Mutating a minibinder against the putative N-acetyltransferase YjaB

The binder covers a helical patch of YjaB, a putative N-acetyltransferase from Alphaproteobacteria, where methionines and other nonpolar side chains lie among charged ones. It also reaches onto nearby strands and loops. The structures and binding effects described here are model predictions, and experiments might show something different.

Target sequence: MIRPYSPDDKTIVLSIWRETSAFAHPFLTPEFTDQAEAMIRDVFLDMAEVWIAEQHKHSVGFIALIGNEIGGLFLRPEYHGLGIGRALMDHALRQKGTLELEVFTQNNAGRRFYRRCGFVEGAERLDEASGQKVMRMSFSNP

Starting binder, with 65 residues and three helices: MKEEKKEKVKKKLEEIFELKGKEELFEKISDFIEGKLSGMSEETLEFMDERLDKLKERIKRRKRR

Here is the predicted structure of the unmutated complex.
């Protein structure tokens, strides 16, 4: 089941993000991760459009949207392979029609997931704060 | 232009952190912010610009009790 975020979800969303980021982004420093958390906690969750995925009344994942850009799509690792990430993406695409995102170039699993969802890989840039390359990906209705 | 919109959004983010009493934190994460904003389209920056005004008002109301 997919439902809108409310402020009461902030703690669980940050928990999902920390667990998933540690799993998917082992190449990031703890310092960078703390910086990202501060921005998510103090700004993004208070301004973004956020949708929660629930499984048996447990919040297990979320997608955060800033206009037509995906700010993040995160799912607890034990819930991977059950179609939940795709359900979050499909929900967002139904609302927006077109979406863009940046994904760390080293995040091969994320890139494969987005390609399977119909995103096309595009421009790459060096993200100075993380020291990592990021790749822009985009989806437009077929 | 996009650079002007990026600077405008960054200034509003600075103001939000100031309202929260977290100016030092803003300085610590400035490079992270710059990187995120540099990756955004003009349309996304315009969206953020509007949403950050609303967030700023919400914080001010909370401070008034």

Each mutant is made from the best design so far, the incumbent, and compared with it. Mutations always refer to the binder.

Q: What does K22H+L52Y do?

A: Predicted binding is greatly reduced. In the binder's loop, Lys22 forms a salt bridge with target Asp42, whereas histidine offers a hydrogen bond. Binder Tyr52 rests against target Met47 as leucine did, but binder Leu13 and Ile33 lose target Met39. Both the lost charge pair and the looser packing may contribute.

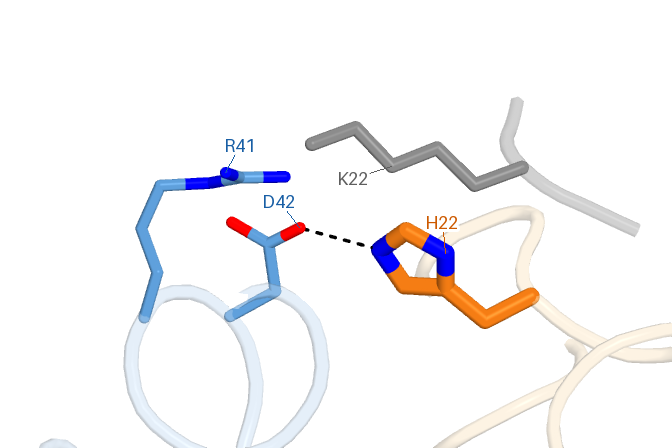
K22H beside target Arg41 and Asp42, with the old side chain gray, the new one orange and target residues blue. Throughout, dashed lines are the polar contacts of just the one model drawn; the discussion ignores those that don't recur across predictions.

Q: How does G39D+F47W fare?

A: It reduces predicted binding. Binder Asp39, in helix 2, gains a salt bridge with target Arg125 but sits near the like charge of target Glu102. Binder Trp47 still covers target Ile66 and Gly67, while binder Leu13 loses its nonpolar contacts. These costs may outweigh the new bridge.

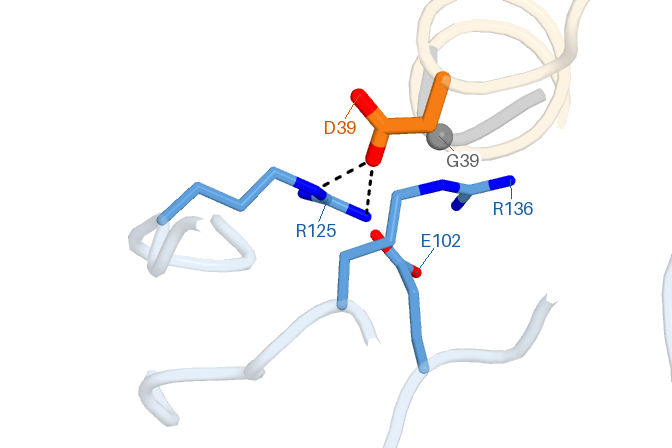
G39D with target Glu102, Arg125 and Arg136.

Q: What follows from I16S+F17L, both in helix 1?

A: A large reduction in predicted binding follows. Binder Phe17 spans target Met39, Asp42 and Val43, but leucine reaches only Val43. Binder Ile16 only grazed the target, so the missing ring is the likelier cause.

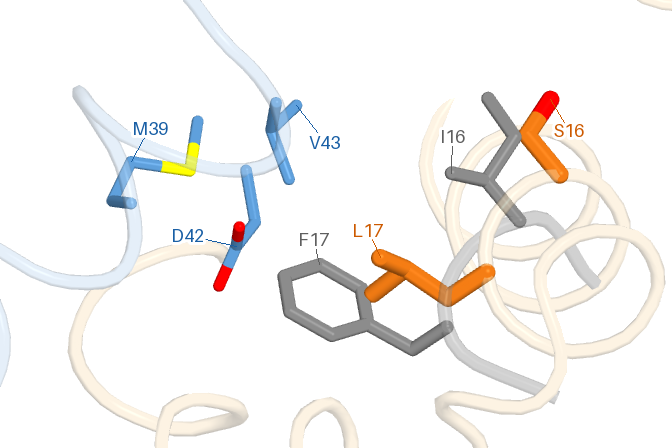
F17L and I16S with target Met39, Asp42 and Val43.

Q: What happens with K22Y+L25I?

A: Predicted binding is sharply reduced. Binder Tyr22 lies against target Asp42 but has no charge to pair with it. In helix 2, binder Ile25 only brushes target Ala38, where leucine sat snugly. Either loss could matter.

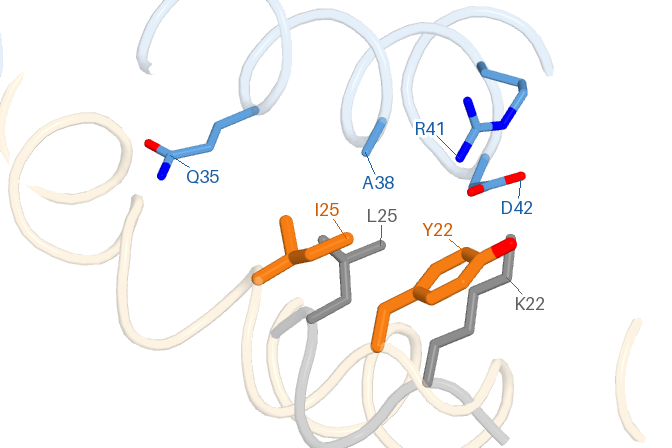
K22Y and L25I with target Gln35, Ala38, Arg41 and Asp42.

Q: How does F17V+R51M compare?

A: Its predicted binding is much reduced. Binder Val17 hardly reaches the surface that phenylalanine covered. In helix 3, binder Met51 gives up arginine's hydrogen bond to the backbone of target Met47 and most of its packing there, so two separate parts of the interface appear to loosen.

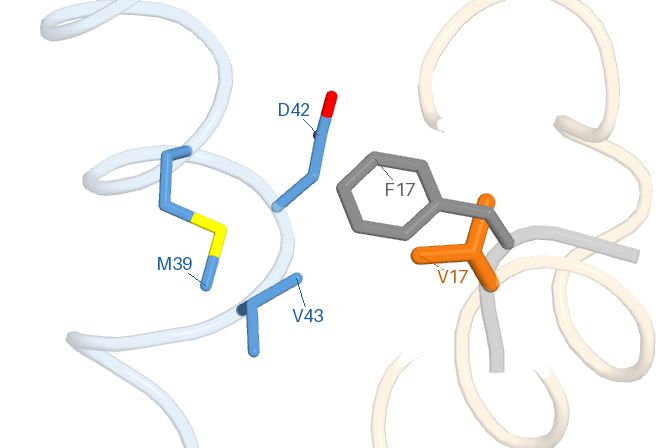
F17V with target Met39, Asp42 and Val43.

Q: What is the effect of K22R+D31L?

A: Predicted binding is essentially unchanged, and the starting design remains the incumbent. Binder Arg22 preserves the salt bridge with target Asp42, suggesting that either positive side chain serves. Binder Leu31 meets target Ala129 just as aspartate did.

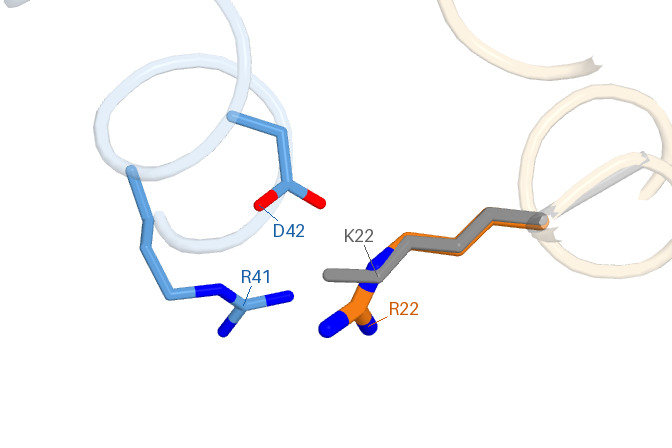
K22R with target Arg41 and Asp42.

Q: What does G35A+T44L do?

A: Predicted binding is improved, and both mutations are carried forward. In helix 2, binder Gly35 made a backbone hydrogen bond to target Arg125; alanine instead nestles against target loop residues Glu128 and Ala129. In helix 3, binder Leu44 gives target Ile66 a more hydrophobic partner than threonine. Both new residues also favor helices, and either could account for the gain.

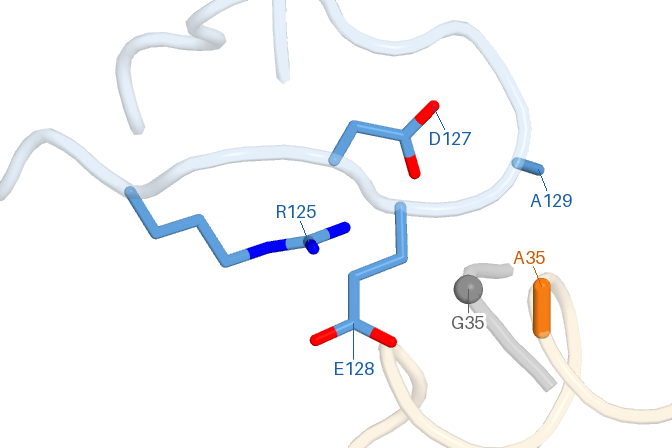
G35A with target Arg125, Asp127, Glu128 and Ala129.

Q: How does I29H+L44Y fare?

A: It greatly reduces predicted binding. Binder Ile29, in helix 2, touches target Gln35 and Met39, and the more polar histidine keeps only Gln35. Binder Tyr44 retains target Ile66 and adds target Glu69. Losing nonpolar cover over the methionine is one plausible cause.

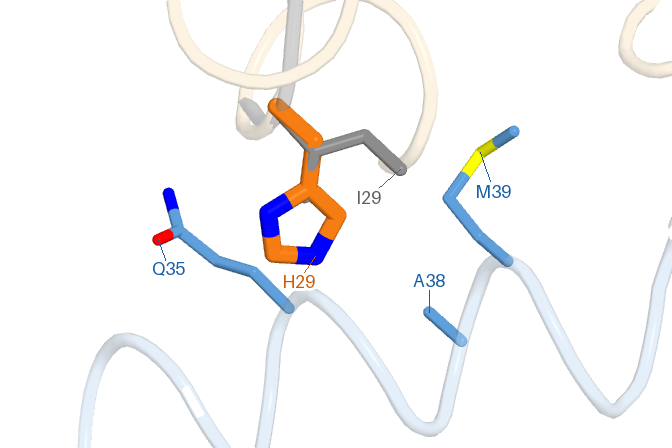
I29H with target Gln35, Ala38 and Met39.

Q: What comes of K22E+L44H?

A: Predicted binding is strongly reduced. Binder Glu22 replaces the salt bridge to target Asp42 with a pair of neighboring negative charges, which probably repel. Binder His44 still meets target Ile66, though with a more polar surface than leucine.

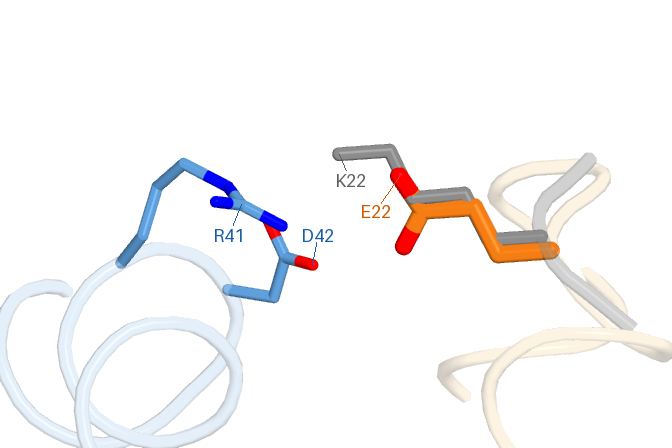
K22E with target Arg41 and Asp42.

Q: What happens with K20M+F47R?

A: Predicted binding is greatly reduced, and the mutant cannot be placed reliably on the target. In the incumbent, Lys20 of helix 1 pairs with target Asp46 and hydrogen-bonds to the backbone of target Asp42, which methionine's side chain cannot do. Binder Arg47 would also bring charge to the nonpolar patch at target Ile66. Both explanations are inferred from the old contacts alone.

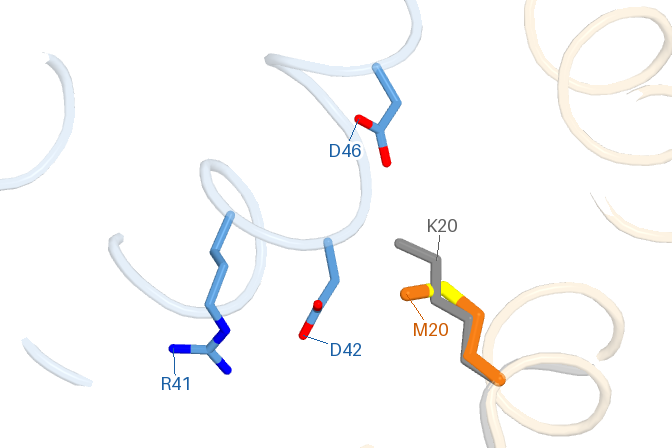
K20M, laid onto the incumbent's pose, with target Arg41, Asp42 and Asp46.

Q: What is the effect of F32K+R51D?

A: The result is a large reduction in predicted binding, with no dependable bound structure. Binder Phe32, in helix 2, had filled a site lined by the target's own Phe32, Gln35, Ala36, Met39 and Ala129, which probably suits a charged lysine poorly. Binder Asp51 may also be too short to reach target Met47.

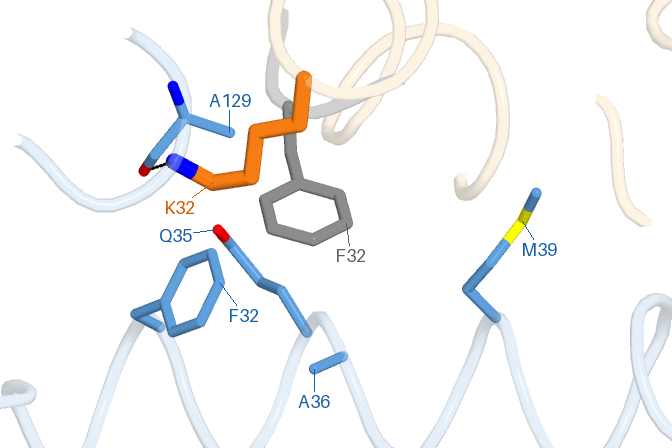
F32K with target Phe32, Gln35, Ala36, Met39 and Ala129.

Q: How does K20R+L52F compare?

A: Predicted binding is reduced. Binder Arg20 keeps lysine's polar contacts, and Phe52 in helix 3 presses on target Val43 and Met47, which leucine only skimmed. However, binder Phe17 and Ile29 lose target Met39, so the added bulk may unsettle the packing elsewhere.

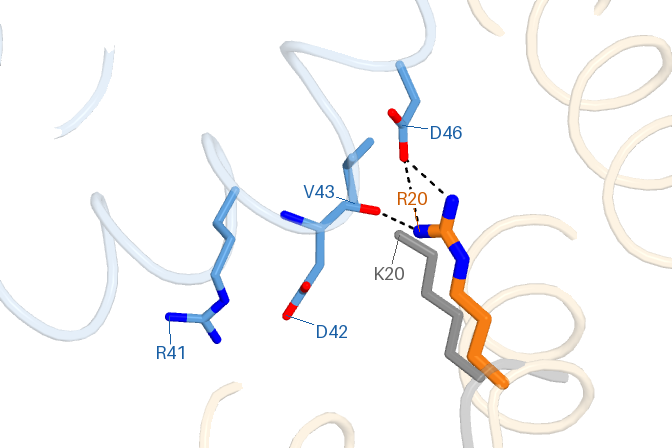
K20R with target Arg41, Asp42, Val43 and Asp46.

Q: What follows from F17L+G39W?

A: This pair sharply reduces predicted binding. Binder Leu17 again keeps only target Val43. Binder Trp39 leans on target Arg125, but binder Phe32 slips off target Gln35 and Ala36. The new contact apparently cannot make up for the losses along the target's helix.

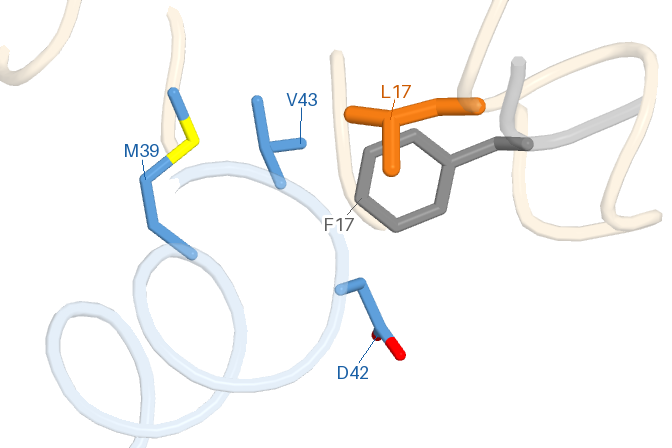
F17L with target Met39, Asp42 and Val43.

Q: What does F32Y+A35H do?

A: It leaves predicted binding about the same, so neither mutation is kept. Binder Tyr32 retains all of phenylalanine's partners, and binder His35 still meets target Glu128 and Ala129. New contacts elsewhere, with target Phe44 and Met47, bring no clear benefit.

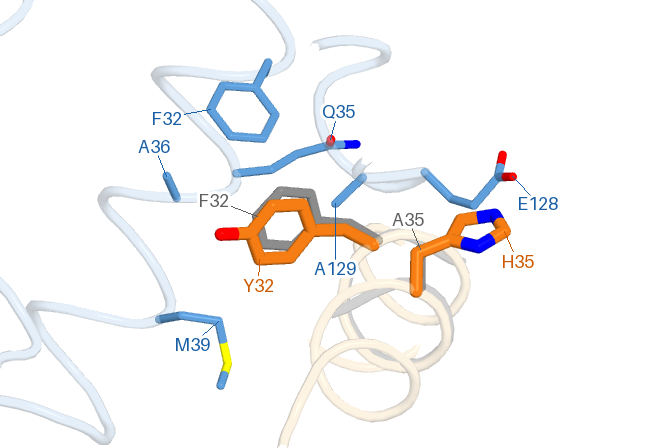
F32Y and A35H with target Phe32, Gln35, Ala36, Met39, Glu128 and Ala129.

Q: How does F32I+G39E fare?

A: Predicted binding is much reduced, and how the mutant sits is uncertain. Binder Ile32 is hydrophobic but may lack the reach of a flat ring. Binder Glu39 replaces a glycine near target Arg125 and could share the blame.

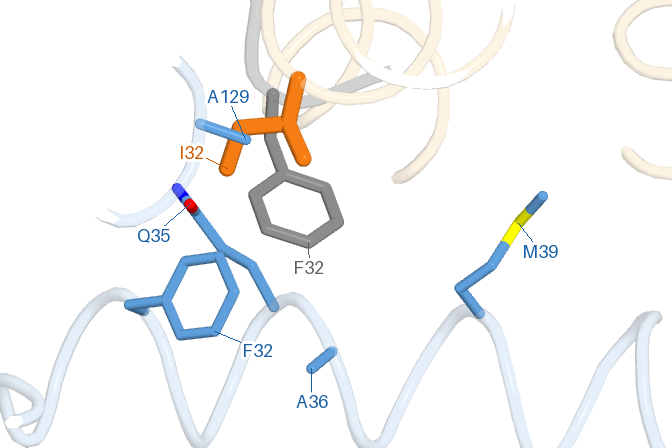
F32I with target Phe32, Gln35, Ala36, Met39 and Ala129.

Q: What comes of K36L+M48I?

A: Predicted binding is improved, and this mutant becomes the incumbent. In helix 2, binder Lys36 touched target Ala129, whereas leucine settles against target Met39 and Phe44. In helix 3, binder Ile48 keeps target Met47 and trades target Phe44 for Ile66. Together they may cover the hydrophobic surface more fully, although binder Leu25 loses target Ala38.

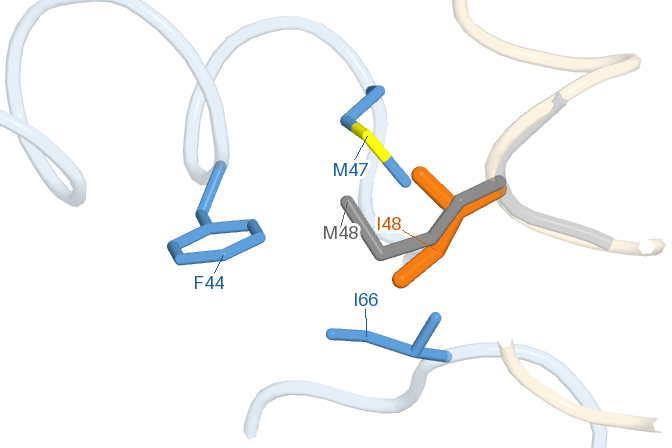
M48I with target Phe44, Met47 and Ile66.

The best design overall is G35A+K36L+T44L+M48I. Its predicted binding is greatly improved over the start, and its interface is modelled with confidence.

Final sequence: MKEEKKEKVKKKLEEIFELKGKEELFEKISDFIEALLSGMSEELLEFIDERLDKLKERIKRRKRR

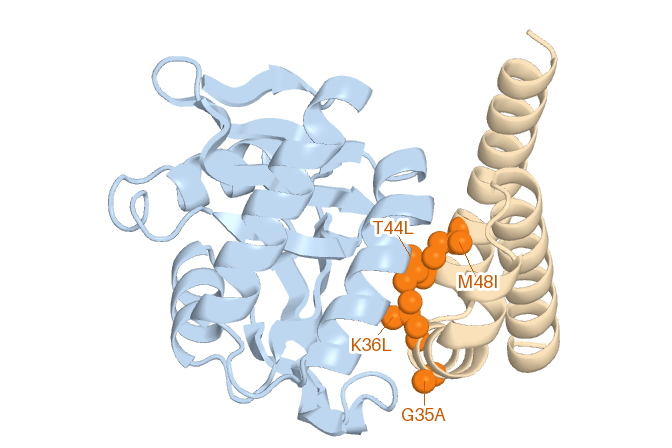
The final complex, with the target pale blue, the binder pale orange and side chains that differ from the start as orange spheres.

The predictions favor a binder that covers target Met39, Val43, Phe44, Met47 and Ile66 with well-fitting nonpolar side chains. On the binder, that means Phe17 and Phe47, phenylalanine or tyrosine at 32, and aliphatic residues at 13, 29, 33, 36, 44 and 48, with Ala35 against the target's loop. Around this core, they favor lysine or arginine at binder position 22 for target Asp42, binder Lys20 for target Asp46, and binder Arg51 for the backbone of target Met47.

Because the mutations come in pairs, lessons about single positions remain inferences. With that limit, the predictions argue against shrinking binder residue 17, removing the ring at 32, or losing the positive charge at 20, 22 or 51. They also disfavor histidine at 29, polar rings at 44, tryptophan or arginine at 47, aromatic bulk at 52, and acidic or bulky replacements for binder Gly39.